The target is the HTH-type transcriptional repressor NsrR from Alphaproteobacteria: MRLTSFTDYGLRMLMRMAGAPSHSFSTAELSEEFGLSRNHLAKIMQRLARAGLITTRRGGGGGALLARPADEIRLGAVVRVLEDGQSLVECLSEGGGACTLDGRCRLKTRLRAAEATFLADLDRSTLADIALVPSAAE

The starting antibody Fv, with its heavy chain (HC) and light chain (LC) each numbered sequentially: VH: QVELVQSGAEVKKPGESLKISCKGSGYTFTDYDIGWVRQAPGKGLEWMGEILPQDGSAWYSPSFQGQVTISADKSISTAYLQWSSLKASDTAMYYCAREGLFEIVLAYWGQGTLVTVSS VL: DIALTQPASVSGSPGQSITISCTGTSSDDISDHDISWYQQHPGKAPKLMIYEDSKRPSGVSNRFSGSKSGNTASLTISGLQAEDEADYYCSSYDGSSWSVVFGGGTKLTVL

Modelled complex:
Amino acid sequence: MRLTSFTDYGLRMLMRMAGAPSHSFSTAELSEEFGLSRNHLAKIMQRLARAGLITTRRGGGGGALLARPADEIRLGAVVRVLEDGQSLVECLSEGGGACTLDGRCRLKTRLRAAEATFLADLDRSTLADIALVPSAAE
Amino acid sequence: QVELVQSGAEVKKPGESLKISCKGSGYTFTDYDIGWVRQAPGKGLEWMGEILPQDGSAWYSPSFQGQVTISADKSISTAYLQWSSLKASDTAMYYCAREGLFEIVLAYWGQGTLVTVSS
Amino acid sequence: DIALTQPASVSGSPGQSITISCTGTSSDDISDHDISWYQQHPGKAPKLMIYEDSKRPSGVSNRFSGSKSGNTASLTISGLQAEDEADYYCSSYDGSSWSVVFGGGTKLTVL
Repeated sequence: MRLTSFTDYGLRMLMRMAGAPSHSFSTAELSEEFGLSRNHLAKIMQRLARAGLITTRRGGGGGALLARPADEIRLGAVVRVLEDGQSLVECLSEGGGACTLDGRCRLKTRLRAAEATFLADLDRSTLADIALVPSAAE
Repeated sequence: QVELVQSGAEVKKPGESLKISCKGSGYTFTDYDIGWVRQAPGKGLEWMGEILPQDGSAWYSPSFQGQVTISADKSISTAYLQWSSLKASDTAMYYCAREGLFEIVLAYWGQGTLVTVSS
Repeated sequence: DIALTQPASVSGSPGQSITISCTGTSSDDISDHDISWYQQHPGKAPKLMIYEDSKRPSGVSNRFSGSKSGNTASLTISGLQAEDEADYYCSSYDGSSWSVVFGGGTKLTVL
């Protein structure tokens, strides 16, 4: 099983924010840190803000903060947000997808159960459990 | 096949309200942002804002914040652009466009709705 | 805040290659932004030609190519044809205003 790069970087952004919860992170800072274009970061941040996981502001180079304490954010909830509109296989997508395996819908049922178990396992941890604290001598 | 079909041309007077529509088909409507782009006669493209139909959350360009309302009705796969009080300077072509799932690019465009505001 | 500057017009003869530039400001460099390009024929909706600096959507001719070096993105059209005559817009995202930004547009004339 493989998370999209969108989800991977979304998790990394949240881990970084969880490690510095009072710092307002700009797309420029995160782009430089992760080596990712500002366009991709903006889309990730937009999705997180709509889910109520971060708050954003305009002006002054922009910025984002966690909207809720990191110990109240379950990892499975984050993955559901970032993978929404994506399925592990086409047949699991909303609207039924293009399932071309005639008489093989038992595979779809088994994959759905595995997906649910994966997300439930991630919900055993919070963002606080995986927060990234920068190495600093300050 | 992804398709965005917009409502027909409108001729209005200053001060009137207007709501134009953009109907999406051929994809899961709730999963993709719909953006609105303005083009005044003989001018360039201006992004006005966007909406994610899934939760109805809208985002506006600073230039258009408070000037228009962007909304969606996911039960009929339709996004809307709305003015409470039109001005002559609102005369333009208005496009809707579907954004990419992972990037902010406008991959699919409606045919445009010409709005003419004159007394 | 990023602003994208394009020349107002460019021209070329059939069969030639031409390049349309898109430059950020000195204060908002586009080197770490993804640039997209749109083609617009008169009276028609824009069409996405290039995204992520250099990628072509399915159905776009390989005569169209995109590149970016430092603060300048470029759209190159090889083997210029009459139907390439159109307006071309570059676009990116401004993370300070949380908005899509378009360049002013370039009118391509095929002579």

All structures and binding effects described here are computed, not measured.

## Variant 1: HC position 102

The swap is HC Phe102 to Gly, in CDR-H3, where the ring rests against target Phe6. The variant is predicted to bind worse than the starting design, which remains the incumbent, or best design so far. No reliable pose emerges, but glycine probably gives up an aromatic contact and loosens the loop.

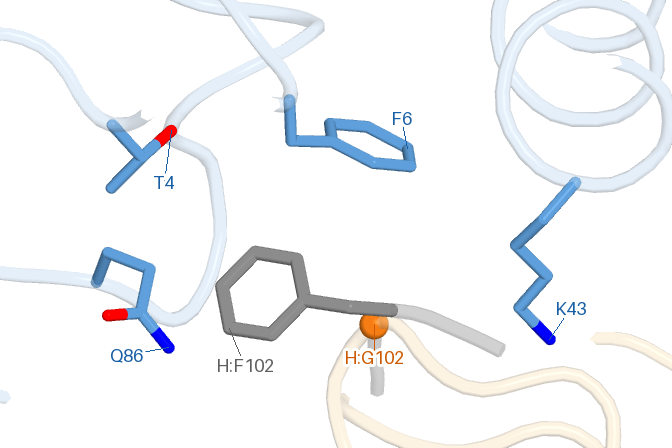
HC Phe102 to Gly, overlaid on the incumbent's pose near target Thr4, Phe6 and Gln86, with the old side chain gray, the new residue orange and target residues blue. Throughout, dashed lines are the polar contacts of just the one model drawn; the discussion ignores those that don't recur across predictions.

## Variant 2: HC positions 31 and 52

HC Asp31 to Arg comes with HC Leu52 to Phe. The aspartate grazes target Arg47 and Gly85, and the leucine lies against target Arg50. Predicted affinity is essentially unchanged, so the incumbent stays. The arginine meets target Gly85 and hydrogen-bonds to Gln86, while the phenylalanine covers target Arg47 and Arg50. Extra contacts need not add up to a predicted gain.

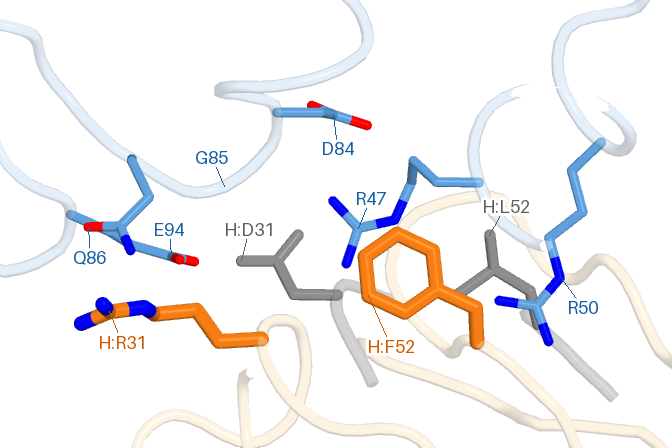
HC Asp31 to Arg and HC Leu52 to Phe, with target Arg47, Arg50, Gly85 and Gln86.

## Variant 3: LC position 95

LC Gly95 to Asp adds a side chain where CDR-L3 only brushes target Thr27, Gly61 and Gly62. Predicted affinity rises sharply, and this becomes the incumbent. The aspartate hydrogen-bonds to target Thr27 and forms a salt bridge with target Arg38, which also pairs with LC Asp28. The likely benefit is a carboxylate placed where both a hydroxyl and a positive charge can engage it.

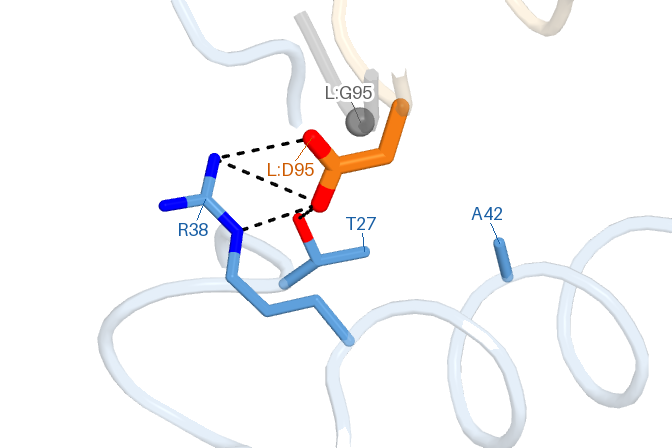
LC Gly95 to Asp, with target Thr27, Arg38 and Ala42.

## Variant 4: HC position 33

HC Asp33 to Tyr replaces a CDR-H1 residue that forms salt bridges with target Lys43 and Arg50. The result is a large predicted loss, and the swap is dropped. The tyrosine cannot be placed with confidence. Presumably a bulky, neutral ring is a poor substitute for a small acid between two basic residues.

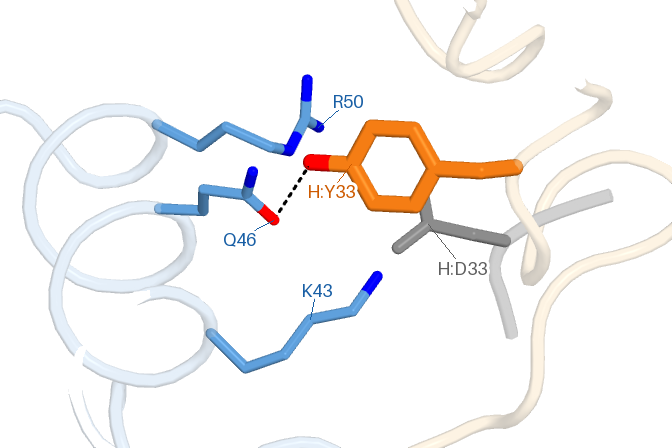
HC Asp33 to Tyr, with target Lys43, Gln46 and Arg50.

## Variant 5: HC positions 33 and 100

HC Asp33 to Phe changes the same salt-bridging residue, and HC Gly100 to Tyr changes one that skims target Lys43. The pair is predicted to bind far worse and is discarded. Its pose is uncertain. Lost charge pairing would fit variant 4, though the added bulk in CDR-H3 may contribute.

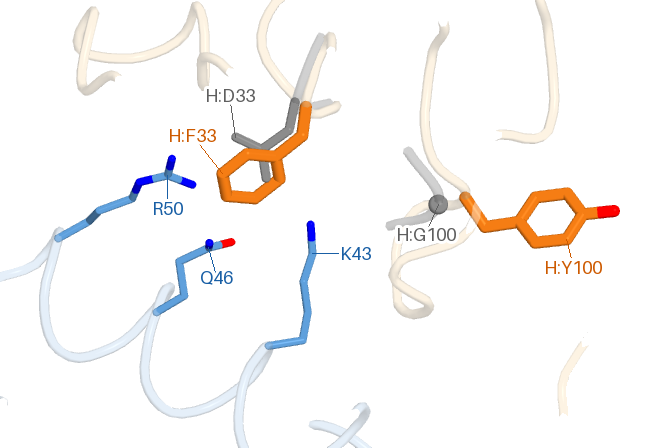
HC Asp33 to Phe and HC Gly100 to Tyr, overlaid on the incumbent's pose beside target Lys43, Gln46 and Arg50.

## Variant 6: HC positions 33 and 102

HC Asp33 to Leu again replaces the partner of target Lys43 and Arg50, while HC Phe102 to Tyr alters a ring now touching target Thr4, Phe6 and Gln86. Predicted affinity falls, and neither is kept. Leucine hardly reaches the basic pair, and tyrosine retains only the packing against target Phe6. The swaps are not separated, but the missing acid is again a likely cause.

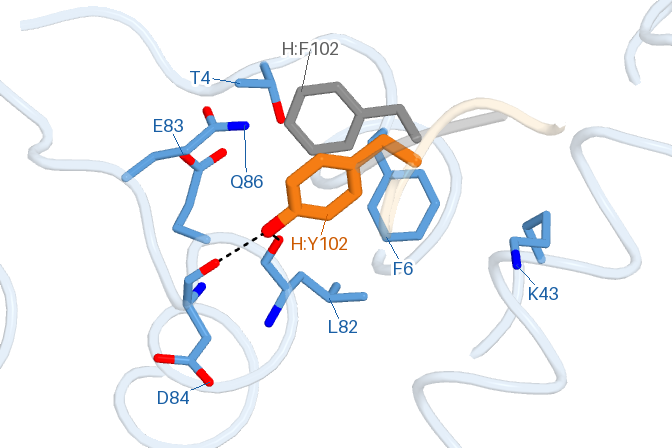
HC Phe102 to Tyr, with target Thr4, Phe6 and Gln86.

## Variant 7: HC position 100

HC Gly100 to Asn enlarges a residue in marginal contact with target Lys43. The swap is predicted to be harmless, but the incumbent stands. Asparagine finds no lasting partner. The neighboring backbone trades a hydrogen bond to target Arg47 for one to target His40, and such shifts may cancel out.

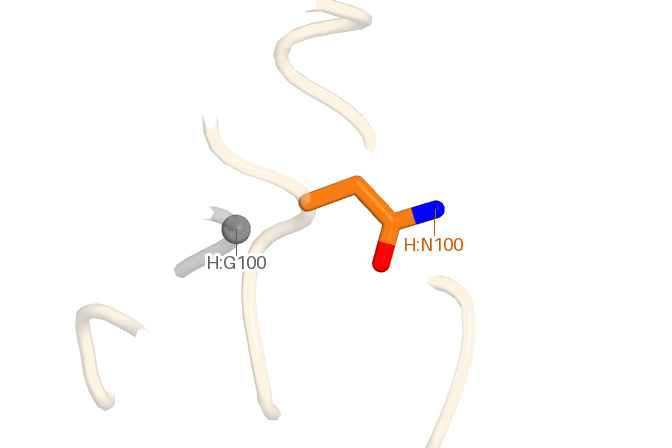
HC Gly100 to Asn, with no target residue near enough to show.

## Variant 8: HC position 102 and LC position 100

HC Phe102 to Trp enlarges the ring against target Thr4, Phe6 and Gln86, and LC Val100 to Tyr changes a residue with no stable target contact. This variant is predicted to bind better, and both swaps enter the incumbent.

The tryptophan nestles among target Ser5, Phe6, Tyr9, Leu36 and His40, with a backbone hydrogen bond to that histidine. The broader ring plausibly fills this largely aromatic patch more fully. The tyrosine still makes no stable contact, although an indirect contribution cannot be excluded.

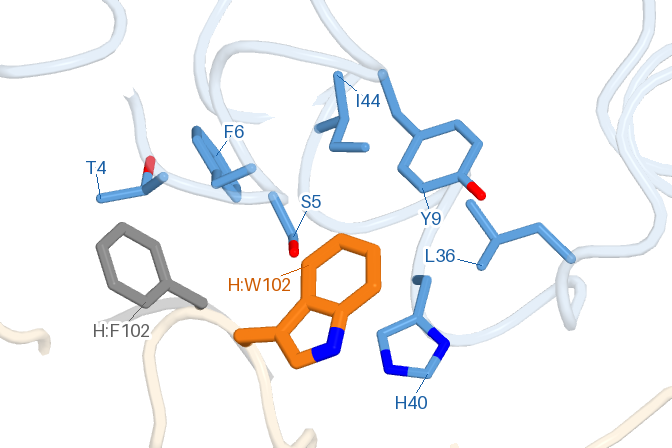
HC Phe102 to Trp, with target Ser5, Phe6, Tyr9, Leu36 and His40.

## Variant 9: HC positions 28 and 30

The swaps are HC Thr28 to Ser and HC Thr30 to Asp. The first threonine leans on target Glu94, and the second just reaches it. Predicted affinity holds level, and neither is adopted. Serine keeps a faint contact and aspartate has no persistent one, suggesting that this edge of the interface matters little.

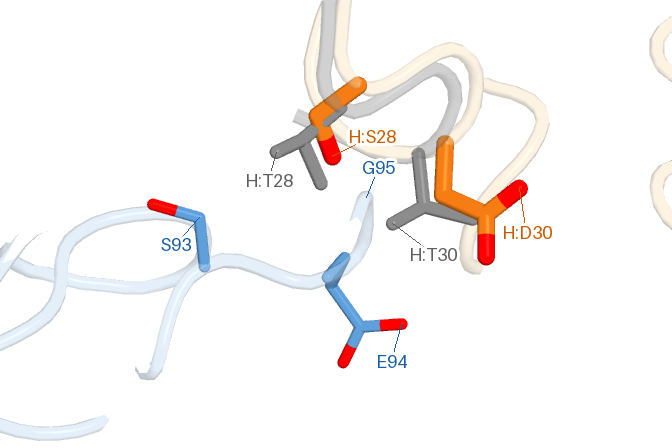
HC Thr28 to Ser and HC Thr30 to Asp, with target Ser93, Glu94 and Gly95.

## Variant 10: HC position 102 and LC position 95

HC Trp102 to Thr replaces the ring in the patch around target Phe6, and LC Asp95 to Tyr replaces the partner of target Thr27 and Arg38. Predicted affinity falls steeply, leaving the incumbent in place. There is no dependable pose to inspect. Losing the aromatic packing, the salt bridge or both could be responsible.

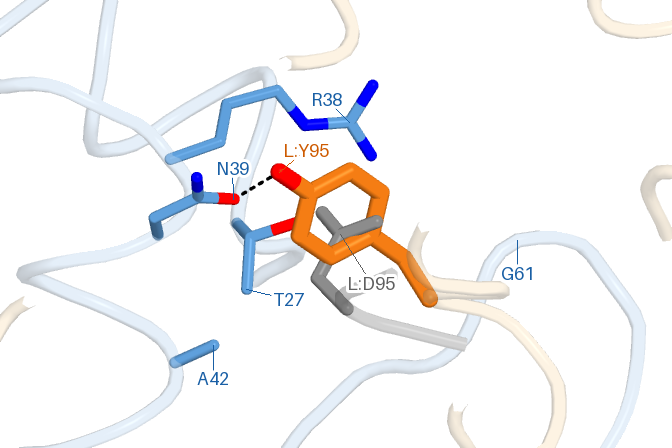
LC Asp95 to Tyr, with target Thr27, Arg38 and Asn39.

## Variant 11: HC positions 30 and 59

HC Thr30 to Lys accompanies HC Trp59 to Leu. In the incumbent, these residues lightly touch target Glu94 and Gln46, respectively. Together the swaps are predicted to be harmless, and they are not carried forward. Each new side chain sits more snugly against the same partner, so both positions appear tolerant.

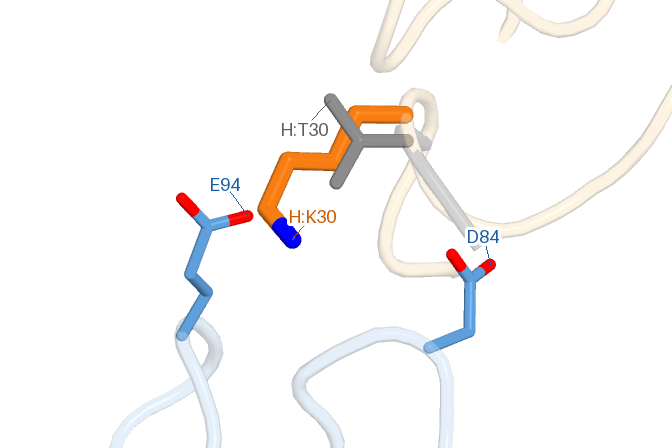
HC Thr30 to Lys, with target Asp84 and Glu94.

## Variant 12: HC positions 28 and 104

HC Thr28 to Ser, beside target Glu94, returns with HC Ile104 to Trp. The isoleucine fits against target Asn39, His40 and Lys43. The outcome is a predicted loss, so the incumbent holds.

Tryptophan reaches target Ala42 and Gln46 and hydrogen-bonds to the Asn39 backbone, but leaves His40. HC Glu50 also loses its salt bridge to target Lys43, and HC Trp102 parts from target Tyr9. Since the serine is tolerated in variant 9, crowding by the new ring is the likelier cause.

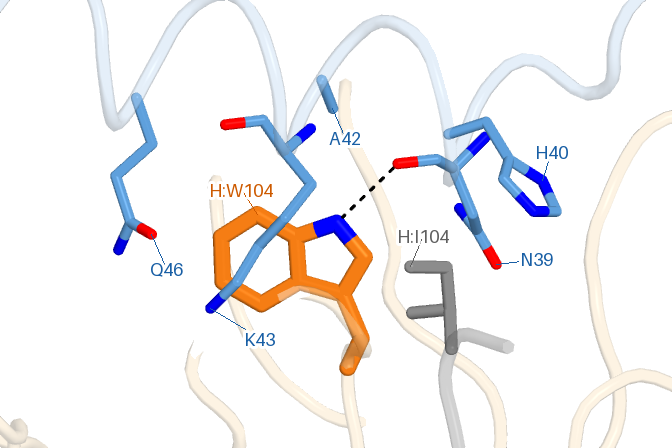
HC Ile104 to Trp, with target Asn39, His40, Ala42, Lys43 and Gln46.

## Variant 13: LC positions 33 and 98

LC His33 to Tyr is paired with LC Trp98 to Phe. The histidine rests on target Arg38. The tryptophan contacts target Met45, Gln46, Thr56 and Gly59, hydrogen-bonding to the glycine's backbone. Predicted affinity rises, and the incumbent takes both swaps.

Tyrosine hydrogen-bonds to target Arg38 and also touches Asn39, while phenylalanine settles against target Ala42, Gln46 and Thr56. Farther away, HC Asp33 gains a salt bridge with target Arg47. The whole Fv may be seated better, but this variant alone cannot say which swap matters.

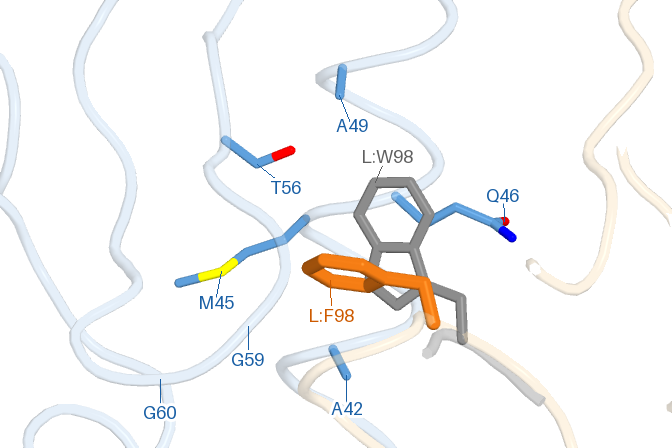
LC Trp98 to Phe, with target Ala42, Met45, Gln46, Thr56 and Gly59.

## Variant 14: LC positions 28 and 98

LC Asp28 to Ser changes a salt-bridge partner of target Arg38, and LC Phe98 to Arg changes the ring against target Ala42, Gln46 and Thr56. The combination is predicted to be very harmful and is set aside. Serine has no regular contact, and arginine offers only a hydrogen bond to target Thr56. Lost packing and a more positive binder facing a basic surface are both plausible causes.

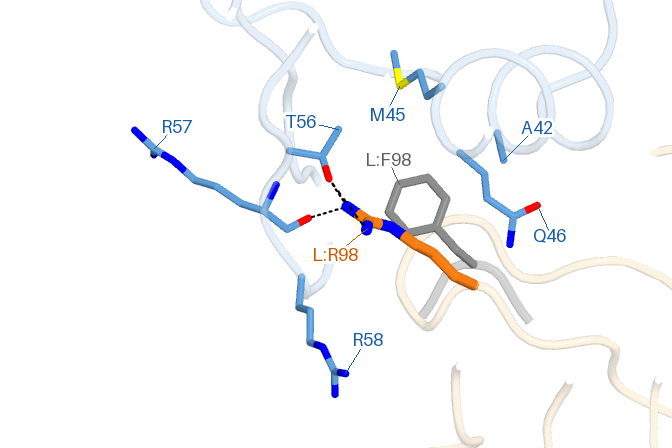
LC Phe98 to Arg, with target Ala42, Gln46, Thr56 and Arg58.

## Variant 15: LC position 33

LC Tyr33 to His reverts the residue that hydrogen-bonds to target Arg38 and lies against Asn39. Predicted affinity scarcely moves, and the incumbent keeps tyrosine. Histidine still touches target Arg38 and hydrogen-bonds to Asn39, so either ring seems to serve. This points to LC Phe98 as the main source of the predicted gain in variant 13.

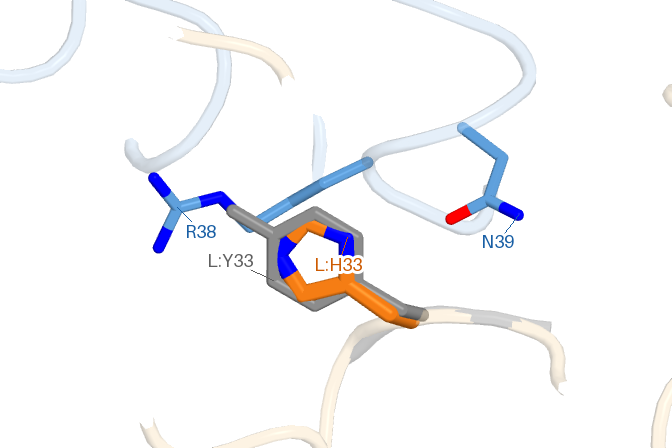
LC Tyr33 to His, with target Arg38 and Asn39.

## Variant 16: HC positions 52 and 104

HC Leu52 to Phe joins HC Ile104 to Arg. The leucine contacts target Arg47, and the isoleucine contacts target Asn39, His40 and Lys43. A large predicted loss follows, and neither swap is kept.

Phenylalanine preserves the contact with target Arg47. Arginine hydrogen-bonds to target Gln46 but brings positive charge close to target Lys43, whose salt bridge with HC Glu50 disappears. Because the phenylalanine is tolerated in variant 2, the arginine's charge and length are the likelier causes.

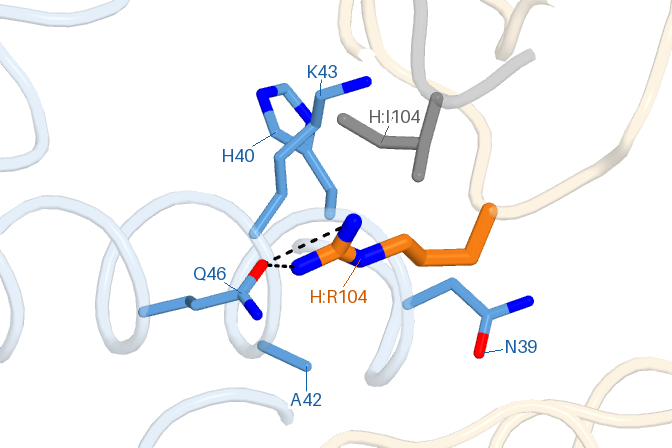
HC Ile104 to Arg, with target Asn39, His40, Lys43 and Gln46.

## What the predictions favor

The best design overall is variant 13: VH: QVELVQSGAEVKKPGESLKISCKGSGYTFTDYDIGWVRQAPGKGLEWMGEILPQDGSAWYSPSFQGQVTISADKSISTAYLQWSSLKASDTAMYYCAREGLWEIVLAYWGQGTLVTVSS VL: DIALTQPASVSGSPGQSITISCTGTSSDDISDYDISWYQQHPGKAPKLMIYEDSKRPSGVSNRFSGSKSGNTASLTISGLQAEDEADYYCSSYDDSSFSYVFGGGTKLTVL

It carries HC Phe102 to Trp, LC His33 to Tyr, LC Gly95 to Asp, LC Trp98 to Phe and LC Val100 to Tyr. It is predicted to bind far better than the start, with moderate confidence in the modelled interface.

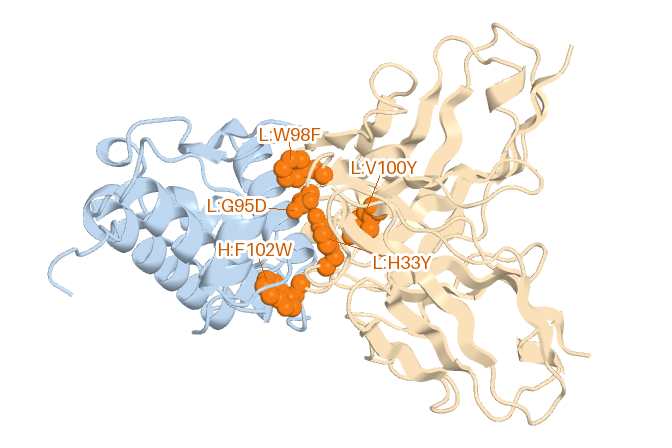
The final complex, with the target pale blue, the binder pale orange and side chains that differ from the start as orange spheres.

The predictions favor acids opposite this target's basic residues. LC Asp95, supported by LC Asp28, engages target Arg38. HC Asp33 pairs with target Lys43, Arg47 and Arg50 along one helix face, where the unvaried HC Glu50 and HC Glu99 add further salt bridges.

They also favor nonpolar side chains sized to their sites: a large aromatic at HC 102 against target Phe6, Tyr9 and His40, a compact isoleucine at HC 104, and phenylalanine over tryptophan at LC 98. LC 33 accepts tyrosine or histidine, and HC 28, 30, 31, 52 and 59 appear more permissive.

The predictions argue against replacing the central acids with neutral residues, shrinking HC 102 or enlarging HC 104. They likewise disfavor positive charge at HC 104 or LC 98, even when the new side chain supplies a hydrogen bond.